Designing a minibinder against a Vibrio protein-tyrosine-phosphatase

Our target is a protein-tyrosine-phosphatase from an unclassified Vibrio.

Target sequence: MFEKILVVCTGNICRSPFGEALLKKLKPELDVSSAGVGVESNKLAGLPADAMAVKVAAQYGVDISGHRSRQITQGDIDAVDVILVMERKHIDQLCELFPLARSKTILFGHWVGISTIDDPFRQGEAAFEHSFSLIENAAEAWKRKLS

Starting binder sequence: MKKPKSEDKKELLKELIKAIEQFFKFFFRLFSLPAEDLDGQDPGLNLKDLIENMQDMRDDIIKYLKKIKKSS

Backbone model:
């Protein structure tokens, strides 16, 4: 049973904080966290979620305003049953940092046939709405699969 | 020299075996989940993605084995 879930994107300020919060809302019994593979390289550590991410997440009834971006660690990988990534390139980036992490990693959009949930960062509200709608559809599928 | 090179290789092998076991456990759990009924006849839910993951995991294992081989 997948009980401990880590949601991963690049910066941990747009997509993965929303995915984390939405999964927590849909299945409160799950232990969900999020992190980024490029947080340190992009100097995002400790920064809040993007303002547009907070705005659009609120439309789904989730509040990510308290989120702070953090870099993924080996300890995070060891602690979880599954790692959910937004794009296949995140798998490659993760495995460069942690060579054997692929063993528990899958696309967030796997069940709904979505191979890429695009980064909406600096792309405007419509891009956030599109990407977050994909995340919502995928999260609902995970809820049904894990029930 | 009583260096722990055999212990280093042993630890790397333990990590690899654990990762292989986790991968098969993960894969079997994934296949044991209820199939979604999709009108578009996308039953394996991105079968291409699953095949790519398996191929990539094979390549990761090979790369890790080469690393273990060089550690001696």
């Amino acid at each position: 049973m997948f009980e401990k879930i880590l949601v991963v994107c690049t910066g941990n300020i747009c997509r993965s904080p929303f995915g984390e919060a939405l999964l927590k809302k849909l299945k409160p019994e799950l232990d969900v966290s999020s992190a980024g593979v490029g947080v340190e390289s992009n100097k995002l550590a400790g920064l809040p979620a993007d303002a547009m991410a907070v705005k659009v997440a609120a439309q789904y009834g989730v509040d990510i305003s308290g989120h702070r971006s953090r870099q993924i660690t080996q300890g995070d990988i060891d602690a979880v049953d599954v790692i959910l990534v937004m794009e296949r390139k995140h798998i490659d980036q993760l495995c460069e940092l942690f060579p054997l992490a692929r063993s528990k990693t899958i696309l967030f959009g796997h069940w709904v046939g979505i191979s890429t949930i695009d980064d909406p960062f600096r792309q405007g509200e419509a891009a956030f709405e599109h990407s977050f709608s994909l995340i919502e559809n995928a999260a609902e599928a995970w809820k049904r699969k894990l029930s | 020299m009583k260096k722990p090179k055999s212990e280093d290789k042993k630890e790397l092998l333990k990590e690899l075996i654990k990762a292989i076991e986790q991968f098969f456990k993960f894969f079997f759990r994934l296949f044991s989940l209820p199939a979604e009924d999709l009108d578009g006849q996308d039953p394996g839910l991105n079968l291409k993605d699953l095949i790519e993951n398996m191929q990539d995991m094979r390549d990761d294992i090979i790369k890790y084995l080469k690393k273990i081989k060089k550690s001696s």

Every structure and every verdict on binding here is a computed prediction, and none has been measured.

Design 1. We take the starting binder as our template and change E to T at position 15, in the first helix, where the glutamate only grazes the target's L100. The change is predicted to hurt binding, and we keep the template. The model can no longer place the binder with confidence. So faint a contact hardly explains that, though threonine, which branches at its beta carbon, may suit the helix less well.

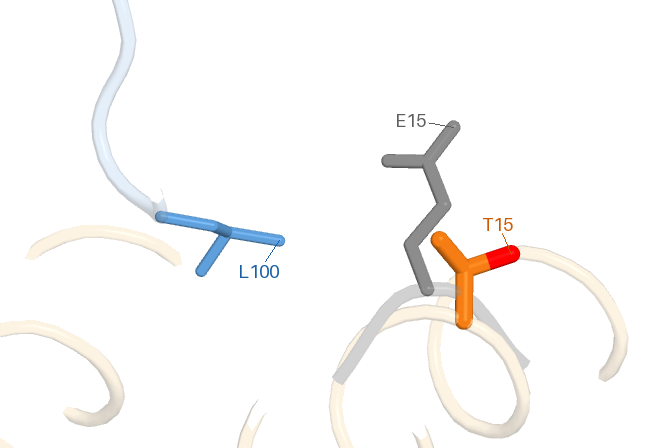
E to T at binder position 15 near the target's L100, with the old side chain in gray, the new one in orange and target residues in blue. Each close-up shows one of several predicted models, with close polar atoms joined by dashes; some don't hold up in repeat predictions, and the text doesn't count them.

Design 2. Further along that helix, R29 lies against the target's F2, and we change R to T at position 29. This mutation strengthens predicted binding and becomes part of the template. The threonine touches both M1 and F2 of the target, while the binder's L33 reaches M1 and its F26 reaches S103. A compact, uncharged residue probably fits this greasy patch better than a long, charged one.

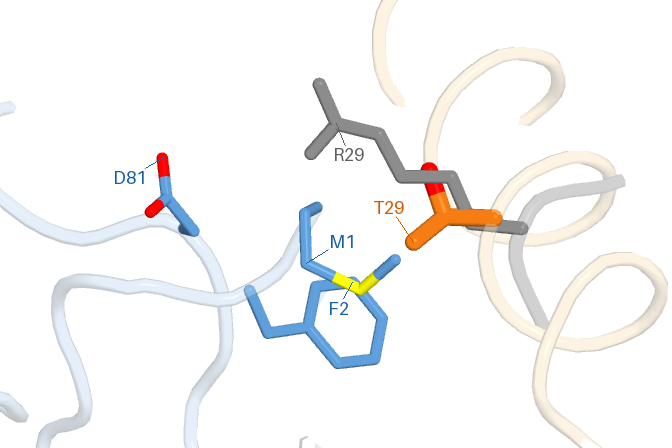
R to T at binder position 29, with the target's M1, F2 and D81.

Design 3. Here we combine D to A at position 42, D to N at position 49 and M to R at position 57. D42, in the loop, has no lasting contact with the target. In the second helix, D49 touches the target's L107 and hydrogen-bonds to its H110, and M57 rests against its R102 and S103. Compared with the template, this variant is probably a much weaker binder, and we drop it. It has no reliable placement on the target. Putting an arginine beside the target's R102 could be costly, as could removing the charge at 49, but we cannot separate the mutations.

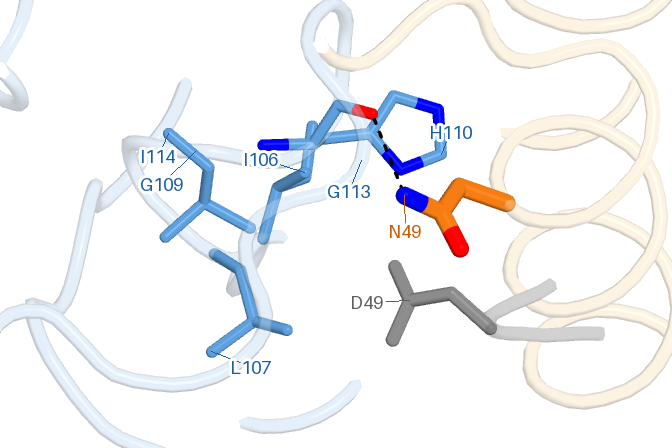
D to N at binder position 49, with the target's I106, L107, H110 and neighboring residues.

Design 4. We change N to K at position 46, a loop residue that leans on the target's H110 and shares a hydrogen bond with it involving the backbone. The computed verdict is that this destabilizes binding, so the template stands. The lysine finds no stable partner. Although the binder's Q22 gains contact with the target's K104, D49 loses its hydrogen bond to H110 and E52 its salt bridge to the target's R88. The asparagine seems to help position the start of the second helix.

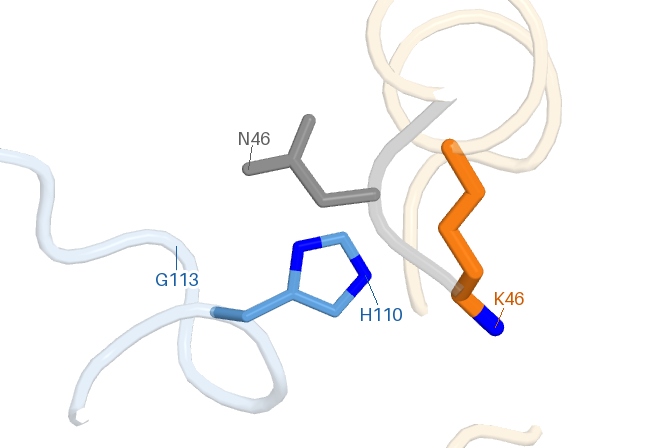
N to K at binder position 46, with the target's H110 and G113.

Design 5. Now we change L to M at position 16, T to V at position 29, L to E at position 50 and Y to P at position 64. On the target, L16 brushes L100, T29 covers M1 and F2, L50 meets H110, and Y64 rests on L100. Together these changes are predicted to hurt binding badly, and none is kept. No dependable complex emerges. Proline tends to break a helix, and glutamate puts a charge where a hydrophobic contact was, so both are suspects, though neither is tested alone.

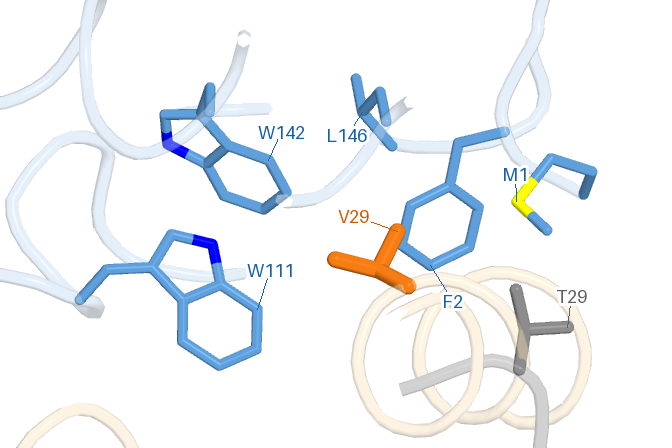
T to V at binder position 29, with the variant laid onto the template's pose beside the target's M1, F2, W111, W142 and L146.

Design 6. In the second helix, D60 forms a salt bridge with the target's R102, and we change D to E at position 60. The mutation strengthens modelled binding, and this is our new template. The glutamate gives up that salt bridge and lies against the target's P99. Elsewhere, the binder's K18 pairs with the target's D78 and its D42 with R144, while some packing along the first helix is traded. The bridge from 60 to R102 appears dispensable, and the gain may come from contact with P99 or from a small shift of the whole binder.

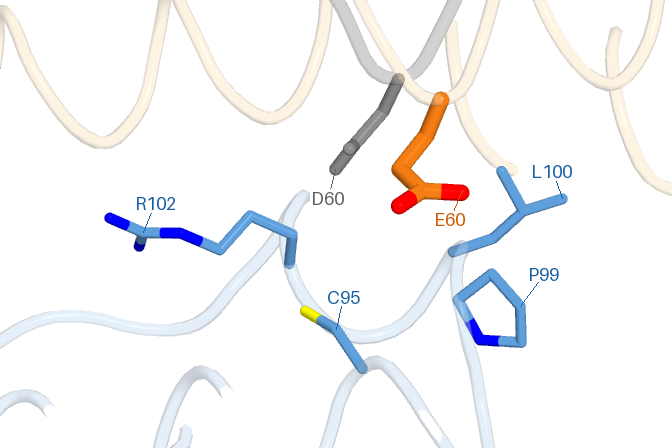
D to E at binder position 60, with the target's C95, P99, L100 and R102.

Design 7. We change Q to N at position 22, where the first helix meets the target's K104. The variant is probably about as good a binder as the template, which we retain. The shorter asparagine only skims the target's S103 and K104, and the salt bridge from the binder's K18 to D78 disappears. Neither that bridge nor the glutamine's extra reach seems to contribute much.

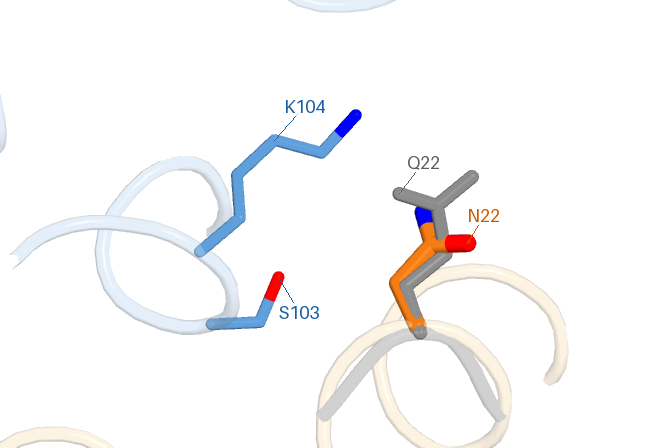
Q to N at binder position 22, with the target's S103 and K104.

Design 8. One helical turn along, F26 nestles among the target's F2, V82, K104 and I106. We change F to I at position 26. The prediction is destabilizing for binding, so the phenylalanine stays. Isoleucine keeps most of those neighbors but misses V82. The binder's T29 also lets go of the target's M1, and its L33 of F2, and new contacts elsewhere do not compensate. Being hydrophobic is apparently not enough here, and the pocket seems to call for the size of the aromatic ring.

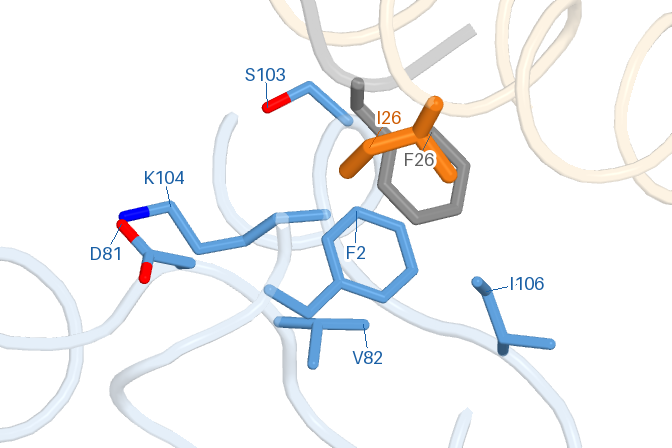
F to I at binder position 26, with the target's F2, V82, K104, I106 and neighboring residues.

Design 9. We change F to L at position 26, G to D at position 44, D to E at position 49 and M to I at position 57. F26 fills the pocket we just saw, and G44, in the loop, lightly touches the target's H110 and W111. D49 lies along the target's I106, hydrogen-bonding to the L107 backbone and to H110, and M57 contacts its R102 and S103. This set is expected to hurt binding severely, and we leave it behind. The model settles on no convincing arrangement. With both helices and the loop altered together, we cannot assign the damage to any one mutation.

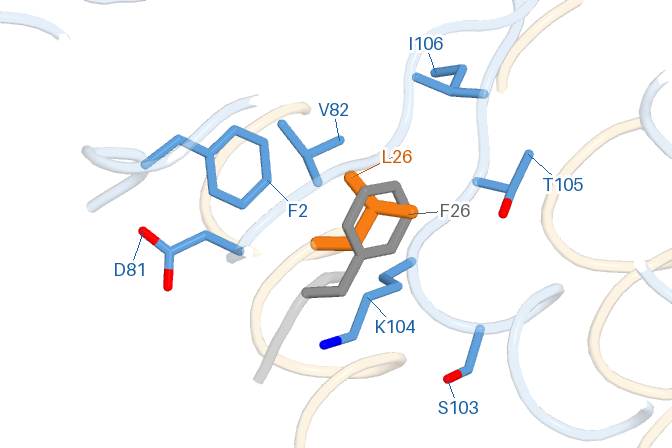
F to L at binder position 26, with the target's F2, V82, K104, I106 and neighboring residues.

Design 10. Early in the first helix, L13 makes no persistent contact with the target. We change L to I at position 13. This leaves predicted binding about as it is, and we stay with the template. The isoleucine also stays clear of the target, and the only loss is the contact between the binder's D49 and the target's I106. A conservative swap away from the interface seems to be tolerated here.

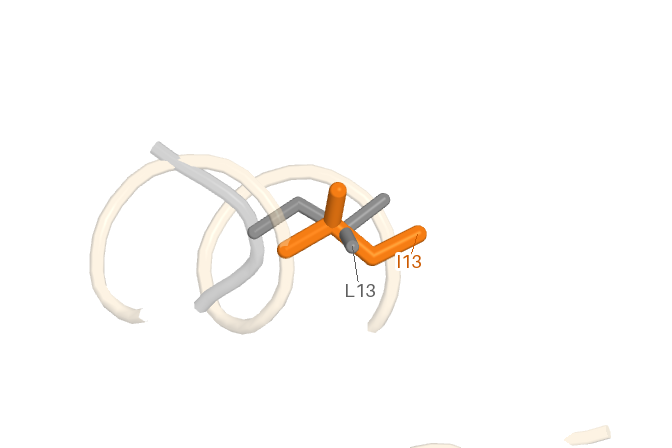
L to I at binder position 13, with no target residue close enough to be drawn.

Design 11. We combine F to I at position 27, L to E at position 47 and E to N at position 60. Neither F27 nor L47 regularly touches the target, while E60 sits against its P99. Compared with the template, this is probably the stronger binder, and all three mutations go forward. Positions 27 and 47 remain out of contact, but N60 hydrogen-bonds to the backbone of P99, whose carbonyl can accept a hydrogen from an amide. The binder's F26 regains the target's S103 and its N46 bonds to the H110 backbone, while the K18 salt bridge goes. The bond to P99 is an appealing explanation, but the other mutations could matter through the binder's own fold.

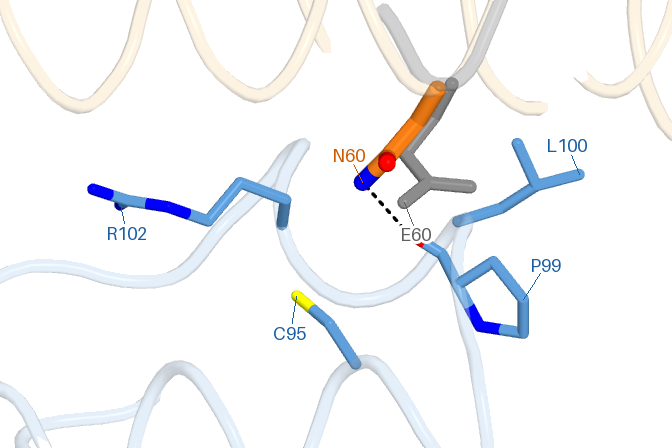
E to N at binder position 60, with the target's C95, P99, L100 and R102.

Design 12. Here we change M to S at position 1, P to Q at position 34, P to H at position 43 and M to L at position 57. The binder's M1 has no regular partner. P34, ending the first helix, hydrogen-bonds through its backbone to the target's K145, P43 in the loop touches the target's V112, and M57 meets its R102 and S103. The computed verdict is stabilizing for binding, and this becomes the template. S1 remains free, and L57 keeps contact with S103. Q34 lies against the target's W111 and hydrogen-bonds to K145, while H43 keeps V112 and makes a backbone-to-backbone hydrogen bond with W111. The binder's D37 pairs with K145, its D42 leaves R144 for W111, and K18 regains D78. Replacing proline frees a backbone NH and may let the loop settle around W111, though the credit belongs to the group.

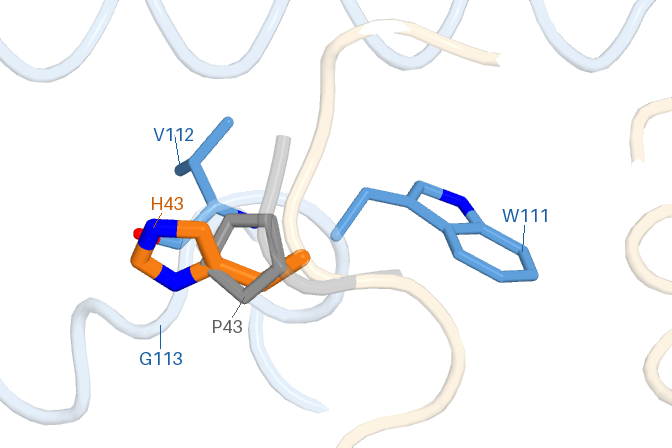
P to H at binder position 43, with the target's W111, V112 and G113.

Design 13. In the middle of the second helix, N53 touches the target's R102 and hydrogen-bonds to the backbone of R102 and T105. We change N to L at position 53. The change is predicted to hurt binding greatly, and we keep the asparagine. Leucine makes only glancing contact with those residues, and amid other shifts the binder's F26 loses V82 and its Q34 loses W111. Leucine is similar in size but cannot hydrogen-bond through its side chain, so it probably leaves the target's backbone groups without a partner.

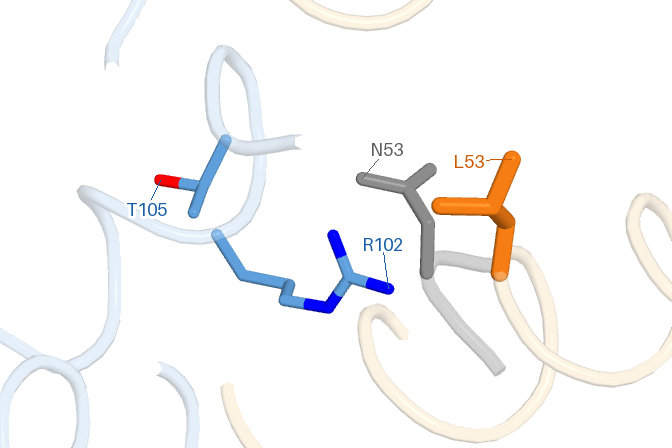
N to L at binder position 53, with the target's R102 and T105.

Design 14. We combine Q to N at position 22, F to I at position 26 and N to K at position 46. On the target, Q22 touches K104, F26 contacts F2, V82, S103, K104 and I106, and N46 holds H110. The combination sharply weakens modelled binding and is set aside. N22 still reaches K104, but I26 loses S103 and K46 comes away from the target. The hydrogen bond from the binder's Q34 to K145 also goes. Since the mutations at 26 and 46 each lowered predicted binding on earlier templates, they are likelier causes than the one at 22.

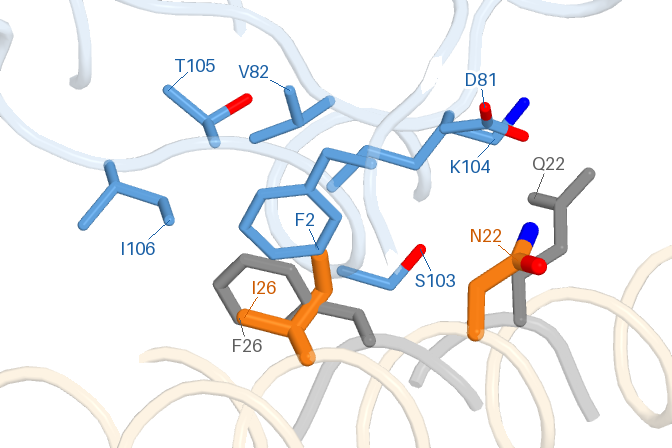
F to I at binder position 26 and Q to N at position 22, with the target's F2, V82, S103, K104, I106 and neighboring residues.

Design 15. We make the single mutation F to I at position 26 on the present template, where the ring spans the target's F2, V82, S103, K104 and I106. This variant is probably a far weaker binder, and the template is unchanged. No trustworthy docked structure results. The direction agrees with design 8 and again suggests that the ring anchors the first helix, though the contacts do not tell us why the penalty is larger now.

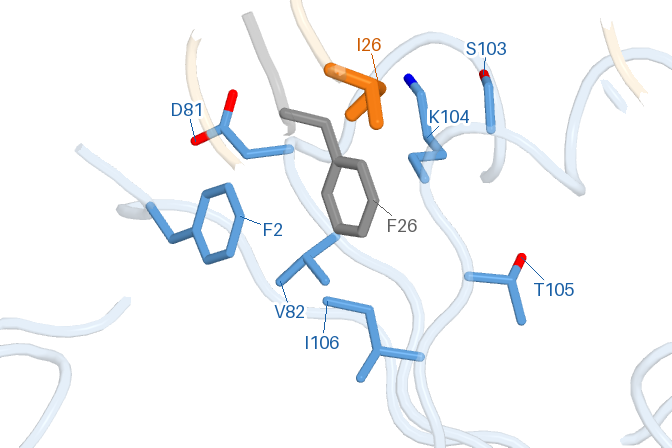
F to I at binder position 26, with the target's F2, V82, S103, K104, I106 and neighboring residues.

Design 16. We change D to E at position 49. The aspartate fits against the target's I106, L107 and H110, hydrogen-bonding to the L107 backbone and to H110. The prediction is strongly destabilizing for binding, so D49 stays. Glutamate preserves those hydrogen bonds but loses the close packing with H110. Further away, the binder's Q34 detaches from the target's W111 and K145, and its D42 from W111. The extra methylene may nudge the binder outward and disturb the loop.

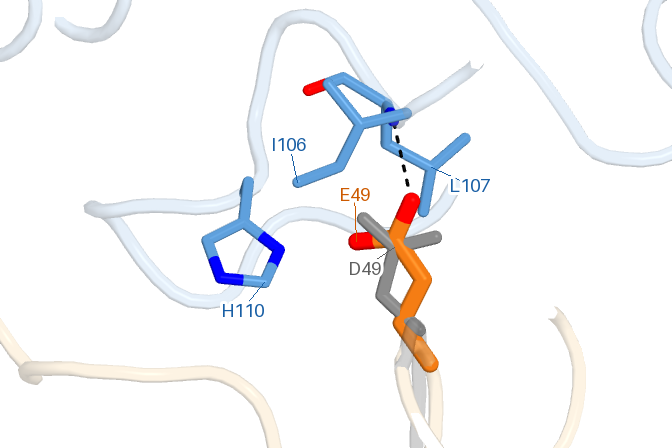
D to E at binder position 49, with the target's I106, L107 and H110.

Design 17. Two turns along, D56 forms salt bridges with the target's R88 and R102, and we change D to E at position 56. This change is expected to hurt binding badly, and we do not adopt it. Glutamate keeps the same partners, so the local contacts do not explain the result. The losses are distant: the binder's Q34 no longer bonds to the target's K145, and its D42 and H43 lose their links to W111. Perhaps fitting a longer side chain between the arginines tilts the binder.

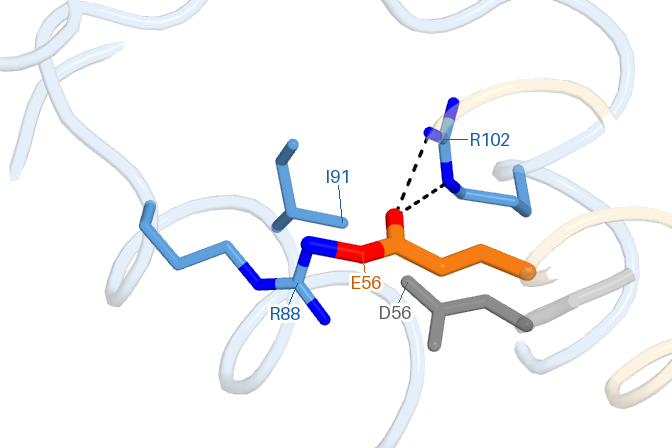
D to E at binder position 56, with the target's R88, I91 and R102.

Design 18. We change F to L at position 23, F to L at position 26 and D to E at position 49. F23 rests on the target's S103, F26 occupies the pocket by its F2 and I106, and D49 bonds to its L107 and H110. These mutations greatly weaken predicted binding, and the template stands. The model cannot dock the variant with any assurance. The mutation at 49 was damaging alone and could be enough, so we learn little about either leucine.

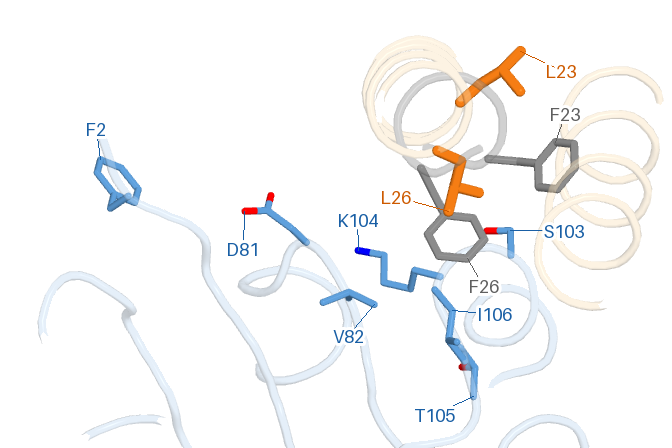
F to L at binder positions 23 and 26, with the target's F2, V82, S103, K104, I106 and neighboring residues.

Our best design overall is design 12, which is predicted to bind far better than the starting binder and has a confidently modelled interface. It carries S1, I27, T29, Q34, H43, E47, L57 and N60.

Final binder sequence: SKKPKSEDKKELLKELIKAIEQFFKFIFTLFSLQAEDLDGQDHGLNEKDLIENMQDLRDNIIKYLKKIKKSS

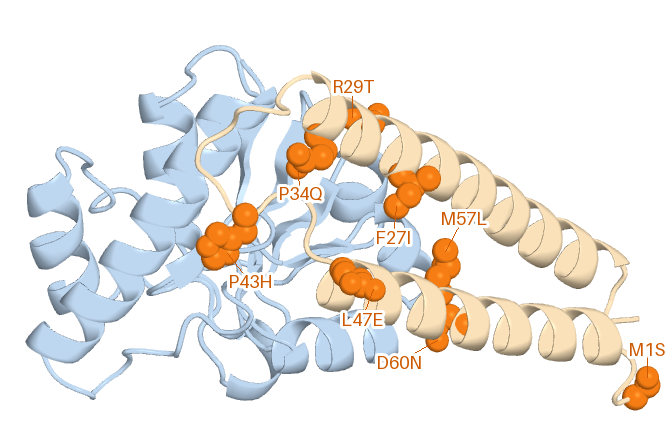
The final complex, with the target in pale blue, the binder in pale orange and the side chains that differ from the start as orange spheres.

So what does this target want? Along the binder's first helix, the predictions favor a hydrophobic face, with phenylalanine at 26 in the pocket formed by the target's F2, V82, K104 and I106. Compact T29, together with L30 and L33, covers the neighboring patch around the target's M1, F2 and W111. In and beside the loop, they favor N46 against the target's H110 and, as part of a group of mutations, Q34 and H43 around its W111 and K145.

Along the second helix, the predictions favor short polar side chains: aspartate at 49 for the target's L107 backbone and H110, asparagine at 53 for the backbone of R102 and T105, and aspartate at 56 between R88 and R102. At 60, a residue that reaches the target's P99 appears more useful than a salt bridge to R102. Binder positions 13 and 22 tolerate the conservative swaps we tried.

The predictions argue against trading the ring at 26 for isoleucine, lengthening the aspartates at 49 or 56, making 53 hydrophobic, or putting lysine at 46 or threonine at 15. At this interface, they favor getting a side chain's length and shape to fit as well as its charge.